# Reading an Antibody Interface on an OST-Type HTH Domain

A lysine in a loop of our target meets both chains of the starting antibody, forming a salt bridge with the heavy chain and a hydrogen bond with the light chain's backbone. The target is a bacterial HTH OST-type domain-containing protein, and the binder is an Fv fragment.

Target sequence: MRTLRTAVEQTADDDGWAHLGKVGQYISNNSSFSPVNYGYKKLSDLIRASELFDIDTREKNVVFIRSPEK

Starting design: VH: EVQLVESGGGLVQPGGSLRLSCAASGFTLSLYMMNWVRQAPGKGLEWVGQIYPLPNTITTHYAESVKGRFTISRDDSKNSLYLQMNSLKTEDTAVYYCAREDVIGLSPTDYWGQGTTVTVSS VL: DIVMTQTPLSLSVTPGQPASISCKSSQSVLNKVGINELNWVLQKPGQSPQRLIYEASKRASGVPDRFSGSGSGTDFTLKISRVEAEDVGVYYCMQELEYLTFGQGTKLEIK

Here is the predicted structure of the unmutated complex.
Amino acid sequence: MRTLRTAVEQTADDDGWAHLGKVGQYISNNSSFSPVNYGYKKLSDLIRASELFDIDTREKNVVFIRSPEK
Amino acid sequence: EVQLVESGGGLVQPGGSLRLSCAASGFTLSLYMMNWVRQAPGKGLEWVGQIYPLPNTITTHYAESVKGRFTISRDDSKNSLYLQMNSLKTEDTAVYYCAREDVIGLSPTDYWGQGTTVTVSS
Amino acid sequence: DIVMTQTPLSLSVTPGQPASISCKSSQSVLNKVGINELNWVLQKPGQSPQRLIYEASKRASGVPDRFSGSGSGTDFTLKISRVEAEDVGVYYCMQELEYLTFGQGTKLEIK
């Protein structure tokens, strides 16, 4: 799960929201992390199941995620 | 830009062998579930098999019609997927596509190659 | 294996009229987080297949809003609200829950 948090931090905008597609691309480019190894075929499914992130689904099903504030 | 380019198709006699290649660009192929799909002339799409992403490089699954004859592999240094086809039958005549499964779950673009044609004929 | 059954296998549609294609799976394609692993794929004449709909109802990037998908579990429908000449091709439903399996295809033609 550290890989997910790093990817969110590295792709987030100034408000801490990261586009899920950019998070996925960052992970693909910078790690061997795969949601399949956690029993999920898709990153979005793993993120929802983890309950570790705030999720904002915007217009046209564009998904943003954020690490919760302390 | 994501691209998948198949190659290695051709004419082969029954009982022969061919190796198909799928070169990927724009993404790290080994981090995605990858599939081979084929289409016989005038017929519908048929799944052939898949390979799991890293770290599980040996987990593959096959359609019953090709099991024991076809082997999927990949070469991470070349960012390429392979289909080794042995003991070919006339029924294996088809256009073969490689395809990337969407592992992100957003708005996937079309991740199919252009296809390469295999003809198994006497 | 999850078997996908499409009906009809052929459609002939007057331009501007709606079209509807049904897909039934032999078992649920709902994954463990409640997402239907169901896609609609179009193969236009002479082209590679392209994904139109994913997760049963979500349009892929660049797909016109006249295409819509619905359904859950085992019963799914693709609708085209107003068929255009460019929509000609073969439509497949495809499940991704357990490997990939395709329906038989539905050939859409302009009448």

Every structure and binding change here is computed, and none is measured in the lab. Binder residues carry H: for heavy or L: for light, while target residues, like that lysine, K41, have no prefix. Numbering is sequential along each chain. Each variant is compared with its parent, the best design so far, and only improvements are carried forward.

## The V36 loop and CDR-H3

H:M33 rests against V36, while L:K32 lies on Y40 and hydrogen-bonds to the G39 backbone. Do H:M33D and L:K32L together make the association less stable?

Prediction: Yes, it becomes less stable. The variant cannot be placed reliably on the target, so contacts offer no explanation. A charge beside V36 or a lost hydrogen bond could hurt, but neither mutation is tested alone.

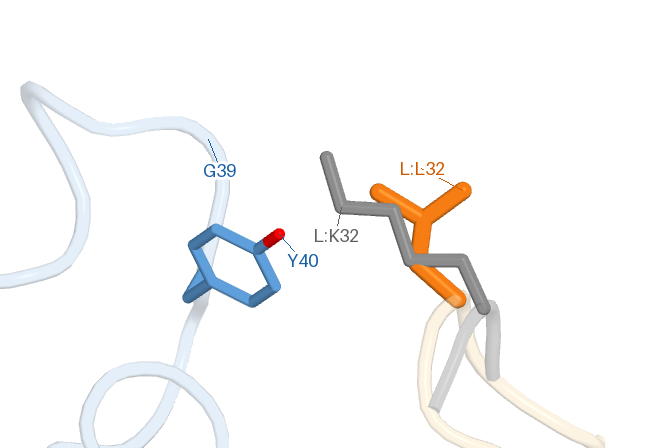
L:K32L near G39 and Y40, laid onto the parent's pose, with the old side chain gray, the new one orange and target residues blue. The close-ups each come from a single predicted structure, whose polar contacts are dashed; the text counts only contacts that most of the models share.

H:S107 makes no consistent contact with the target. Would the H:S107L variant lose its grip?

Prediction: No, its grip stays about the same. Leucine finds no lasting partner either, so in this parent its extra nonpolar surface seems to go unused.

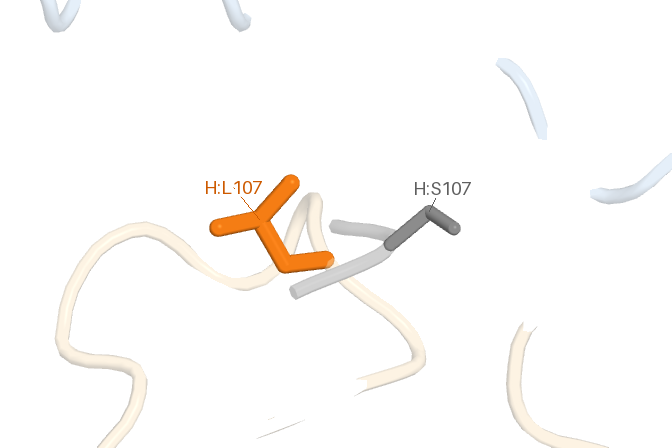
H:S107L, with no target residue close enough to draw.

Its neighbour H:P108 also lacks a regular partner. Is H:P108G a better binder, a worse one, or equivalent?

Prediction: A far better binder, and the new parent. Glycine only grazes K42, but the pose shifts. H:Y52 gains a hydrogen bond to the K41 backbone, H:L54 meets P35, and H:L31 moves from S28 to Q25, while H:P53 leaves V36 and H:P55 leaves N37. Trading rigid proline for flexible glycine probably lets CDR-H3 relax and the heavy chain settle differently.

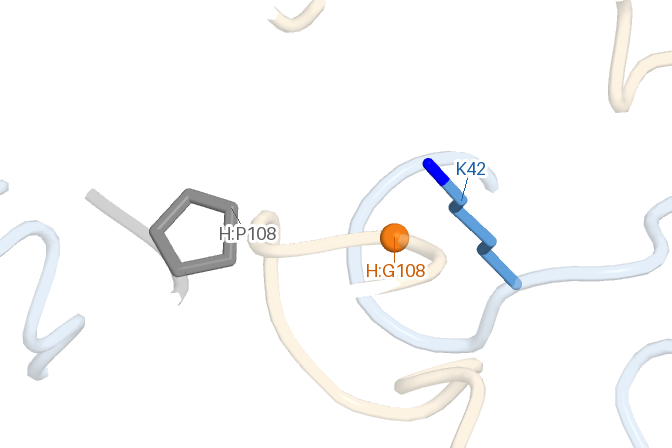
H:P108G near K42, with the old binder laid onto the new pose.

In this pose H:N56, in CDR-H2, sits against V36. Which tag fits H:N56L: better, worse or tie?

Prediction: Worse, by a wide margin. Leucine does not keep the V36 contact, although both are hydrophobic. Asparagine may support a loop shape that leucine cannot.

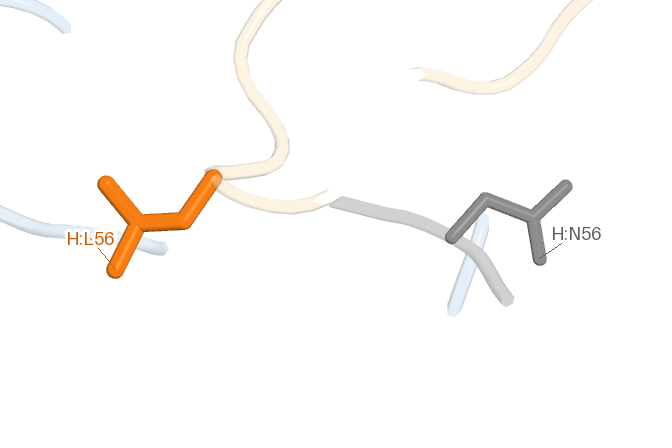
H:N56L, with the old binder laid onto the new pose and no target residue near enough to show.

Back in CDR-H3, H:G108 just brushes K42. Where does H:G108W belong: stronger binder, weaker binder or no change?

Prediction: A much weaker binder. Tryptophan finds no stable contact, and the pose shifts again. H:L106 gains L20 and L:E37 bridges to K42, but H:L31 returns to S28, H:L54 leaves P35, and H:Y52 loses its bond to K41. With proline and tryptophan both well behind glycine, this position seems to need smallness or backbone freedom.

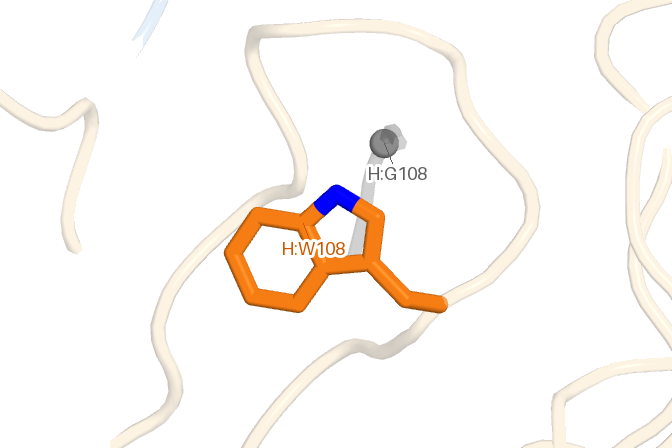
H:G108W, with the old binder laid onto the new pose and no target residue in drawing range.

## The P35 patch and the N61 strand

H:L54 leans on P35, and H:L106 on the strand residues N61 and V63. Does binding go up, down or stay flat with H:L54F plus H:L106P?

Prediction: Up, and both mutations join the parent. H:F54 covers S34 as well as P35, while H:P106 keeps V63 and hydrogen-bonds to K42 through its backbone. H:P55 loses its packing against S34, and H:G105 its bond to S44. A broader ring or a stiffer loop tip could help, but we cannot divide the credit.

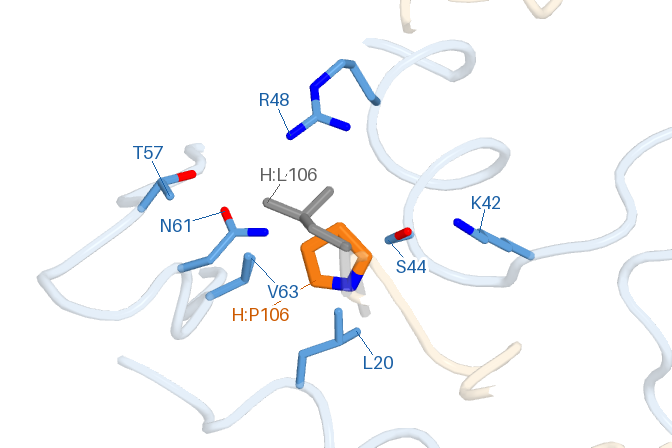
H:L106P among L20, K42, S44, R48, N61 and V63.

H:S107 now lightly touches K42. Does H:S107L make this parent's association less stable?

Prediction: No, it becomes more stable, and the mutation is kept. Leucine settles against N61. H:P106 exchanges its K42 bond for contact with N61, and H:G105 regains its bond to S44. The same mutation was neutral earlier, so the intervening changes have probably brought the strand within reach.

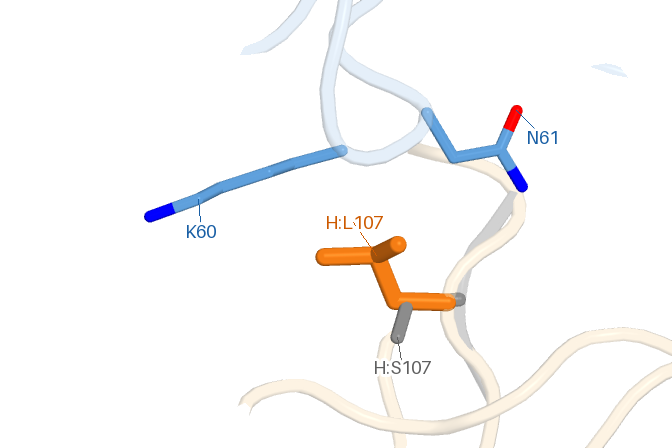
H:S107L beside K60 and N61.

Nearby, L:S61 in CDR-L2 skims K60. Would L:S61T loosen the grip?

Prediction: No, the grip is essentially unchanged. Threonine skims K60 too, and its extra methyl group apparently adds little at this edge.

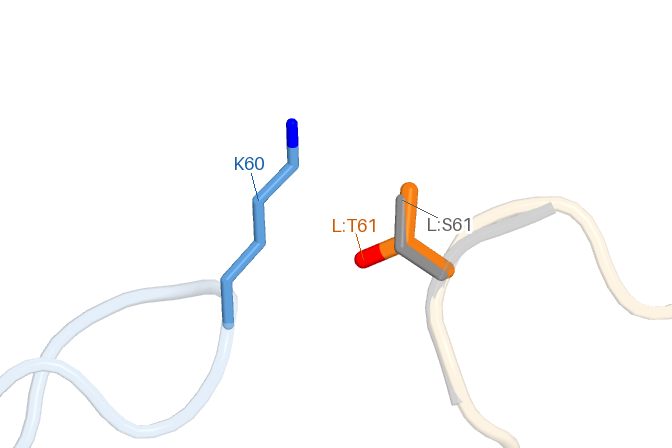
L:S61T beside K60.

H:P55 rests on S32, and its backbone hydrogen-bonds to S34. Is H:P55K better, worse or equivalent?

Prediction: A worse binder. Lysine keeps both contacts and adds hydrogen bonds to the S28 and S31 backbones. H:F54 reaches L43, and H:P106 trades N61 for K42. These contacts do not readily explain the decline; perhaps losing proline's rigidity costs more than exposed hydrogen bonds repay.

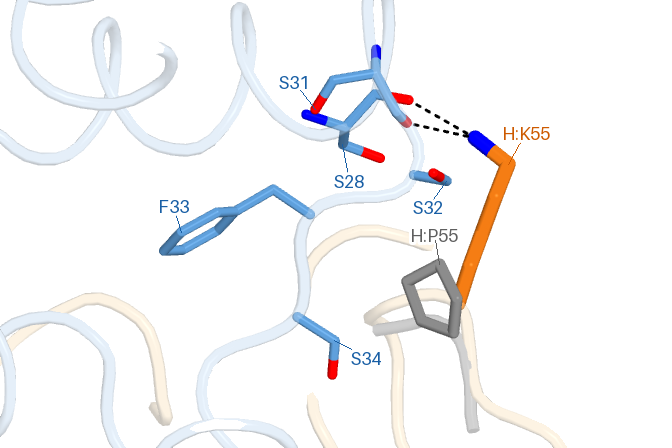
H:P55K with S28, S31, S32, F33 and S34.

## The light chain along G39 to A49

L:V33, in CDR-L1, nestles against the helix residues D45, R48 and A49. How would you tag L:V33Y: better, worse or tie?

Prediction: Far worse. Tyrosine keeps R48 and A49 but loses D45, and H:P106 slips off N61. The ring is probably too large for a spot that suits compact valine.

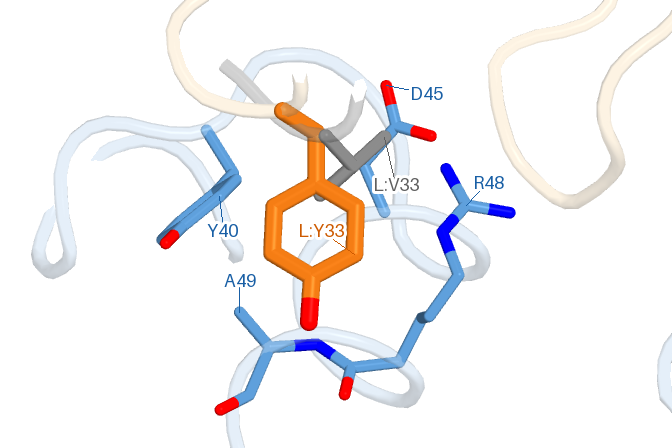
L:V33Y with Y40, D45, R48 and A49.

L:L97, in CDR-L3, has only a glancing contact with K41. Does L:L97V sort as stronger, weaker or no change?

Prediction: No appreciable change. Valine touches K41 just as lightly, while L:K32 gains packing against G39 and L:V33 loses A49. So marginal a contact seems to tolerate the shorter side chain.

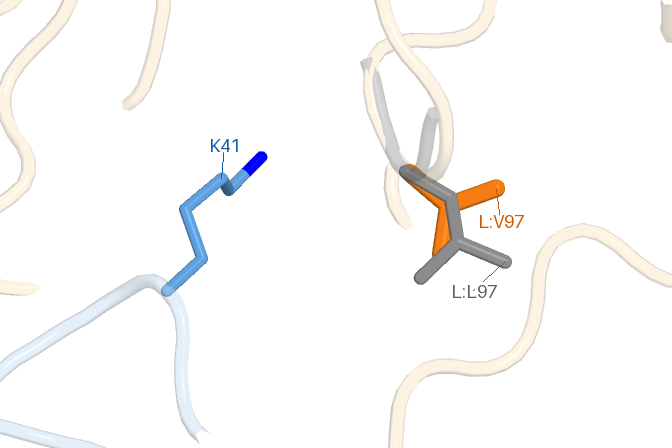
L:L97V beside K41.

L:K32 still lies on Y40 and bonds to the G39 backbone, while L:K58 in CDR-L2 grazes N61. Is binding up, down or flat with L:K32Q plus L:K58T?

Prediction: Flat. Glutamine reproduces the G39 and Y40 contacts, and threonine has no regular partner. Neither positive charge appears essential, though opposing effects could cancel.

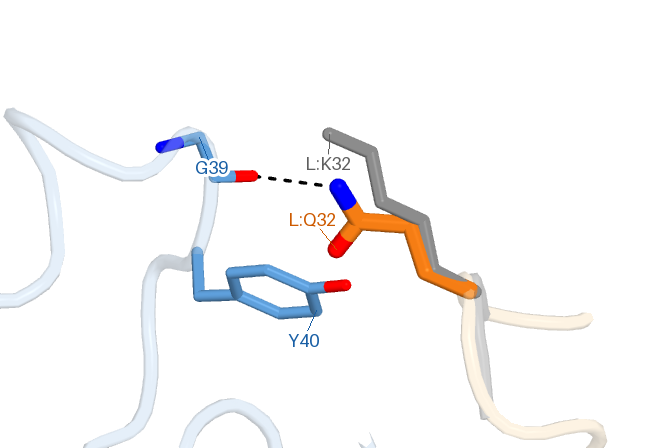
L:K32Q beside G39 and Y40.

## Around K41 and the flanking helices

H:L31, in CDR-H1, contacts the helix residue Q25, and H:F54 covers S34 and P35. Do H:L31V and H:F54P together destabilize the association?

Prediction: Yes, it becomes much less stable. Valine keeps Q25, but proline loses S34 and P35. H:Y52 lets go of K41, and H:P55 swaps its S34 hydrogen bond for packing, while H:N56 gains a bond to S34. The losses cluster in CDR-H2, which casts suspicion on proline without isolating it.

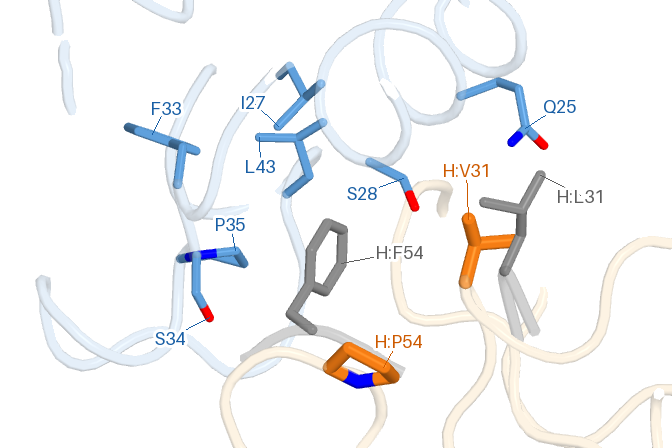
H:F54P and H:L31V with Q25, I27, S28, F33, S34, P35 and L43.

L:I35, in CDR-L1, only just reaches D45. Would L:I35H lose grip?

Prediction: No, its grip stays much the same. Histidine brushes D45 and R48, while H:P106 loses N61 and L:E37 loses a salt bridge to K41. The position looks peripheral, though the contacts do not explain why those losses cost so little.

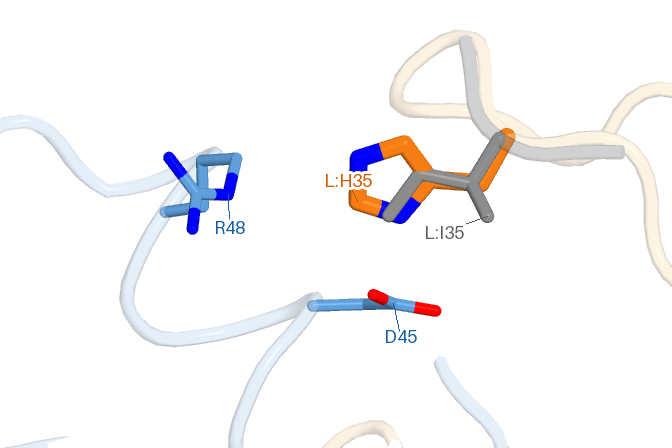
L:I35H beside D45 and R48.

H:D102, in CDR-H3, makes faint contact with K42. Is H:D102E better, worse or equivalent?

Prediction: Equivalent. The longer acid still only grazes K42, while the H:P106 backbone gains a bond to that lysine. Extra reach brings no salt bridge, which may be why little changes.

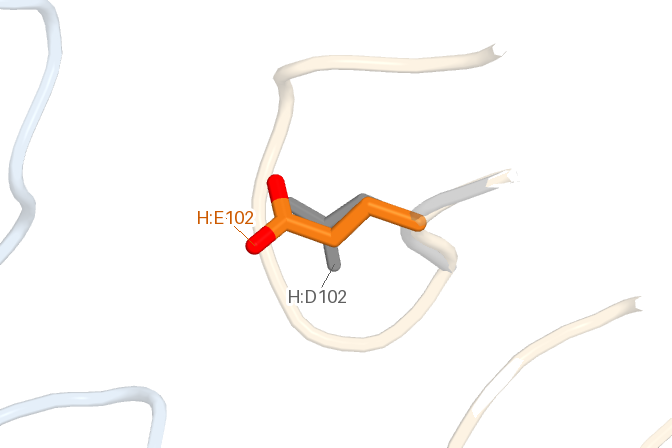
H:D102E, with no target residue close enough to draw.

H:Y52, in CDR-H2, lies against V36 and K41 and hydrogen-bonds to the K41 backbone. Which tag does H:Y52S get: better, worse or tie?

Prediction: Far worse. Serine holds none of these contacts. H:F54 drifts from S34 and P35 to S28, and H:P106 gains a bond to K42. Serine has a hydroxyl too, but presumably lacks the reach and packing surface of tyrosine's ring.

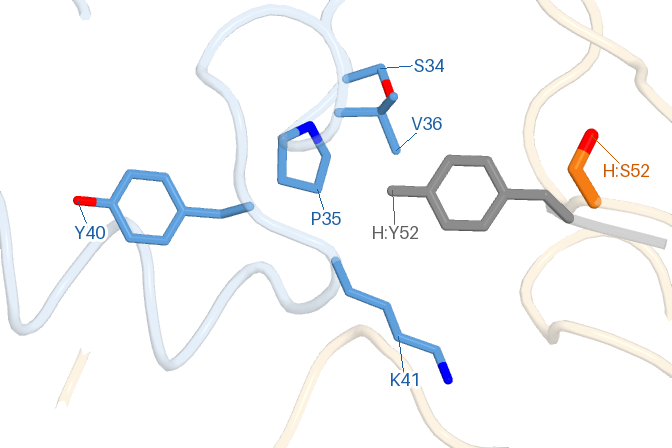
H:Y52S with S34, P35, V36, Y40 and K41.

## The whole interface

The best design carries H:L54F, H:L106P, H:S107L and H:P108G. It is predicted to bind far better than the start, with a confidently modelled interface.

Final design: VH: EVQLVESGGGLVQPGGSLRLSCAASGFTLSLYMMNWVRQAPGKGLEWVGQIYPFPNTITTHYAESVKGRFTISRDDSKNSLYLQMNSLKTEDTAVYYCAREDVIGPLGTDYWGQGTTVTVSS VL: DIVMTQTPLSLSVTPGQPASISCKSSQSVLNKVGINELNWVLQKPGQSPQRLIYEASKRASGVPDRFSGSGSGTDFTLKISRVEAEDVGVYYCMQELEYLTFGQGTKLEIK

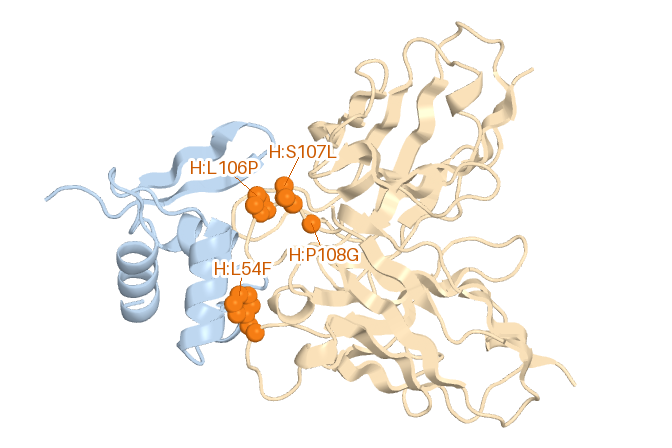
The final complex, with the target pale blue, the binder pale orange and side chains that differ from the start as orange spheres.

So what does this target want? The predictions favor a binder organized around K41 and K42. The acids H:E101 and L:E37 pair with K41, L:E37 also pairs with K42, and H:Y52 supplies an aromatic ring and a hydrogen bond. Alongside, H:V103 and H:I104 bond backbone to backbone with L43 and S44. Of these binder positions, only the tyrosine is tested by mutation.

Around that centre, they favor glycine at H:108 and, in the reshaped loop, leucine at H:107 against N61. Phenylalanine at H:54 over P35 and proline at H:106 over V63 are supported as a pair. They also favor keeping proline at H:55, asparagine at H:56 and compact valine at L:33, while the light chain's glancing contacts tolerate change.

They argue against bulky rings at H:108 or L:33, shortening H:Y52, and disturbing the shape of CDR-H2, even for extra hydrogen bonds.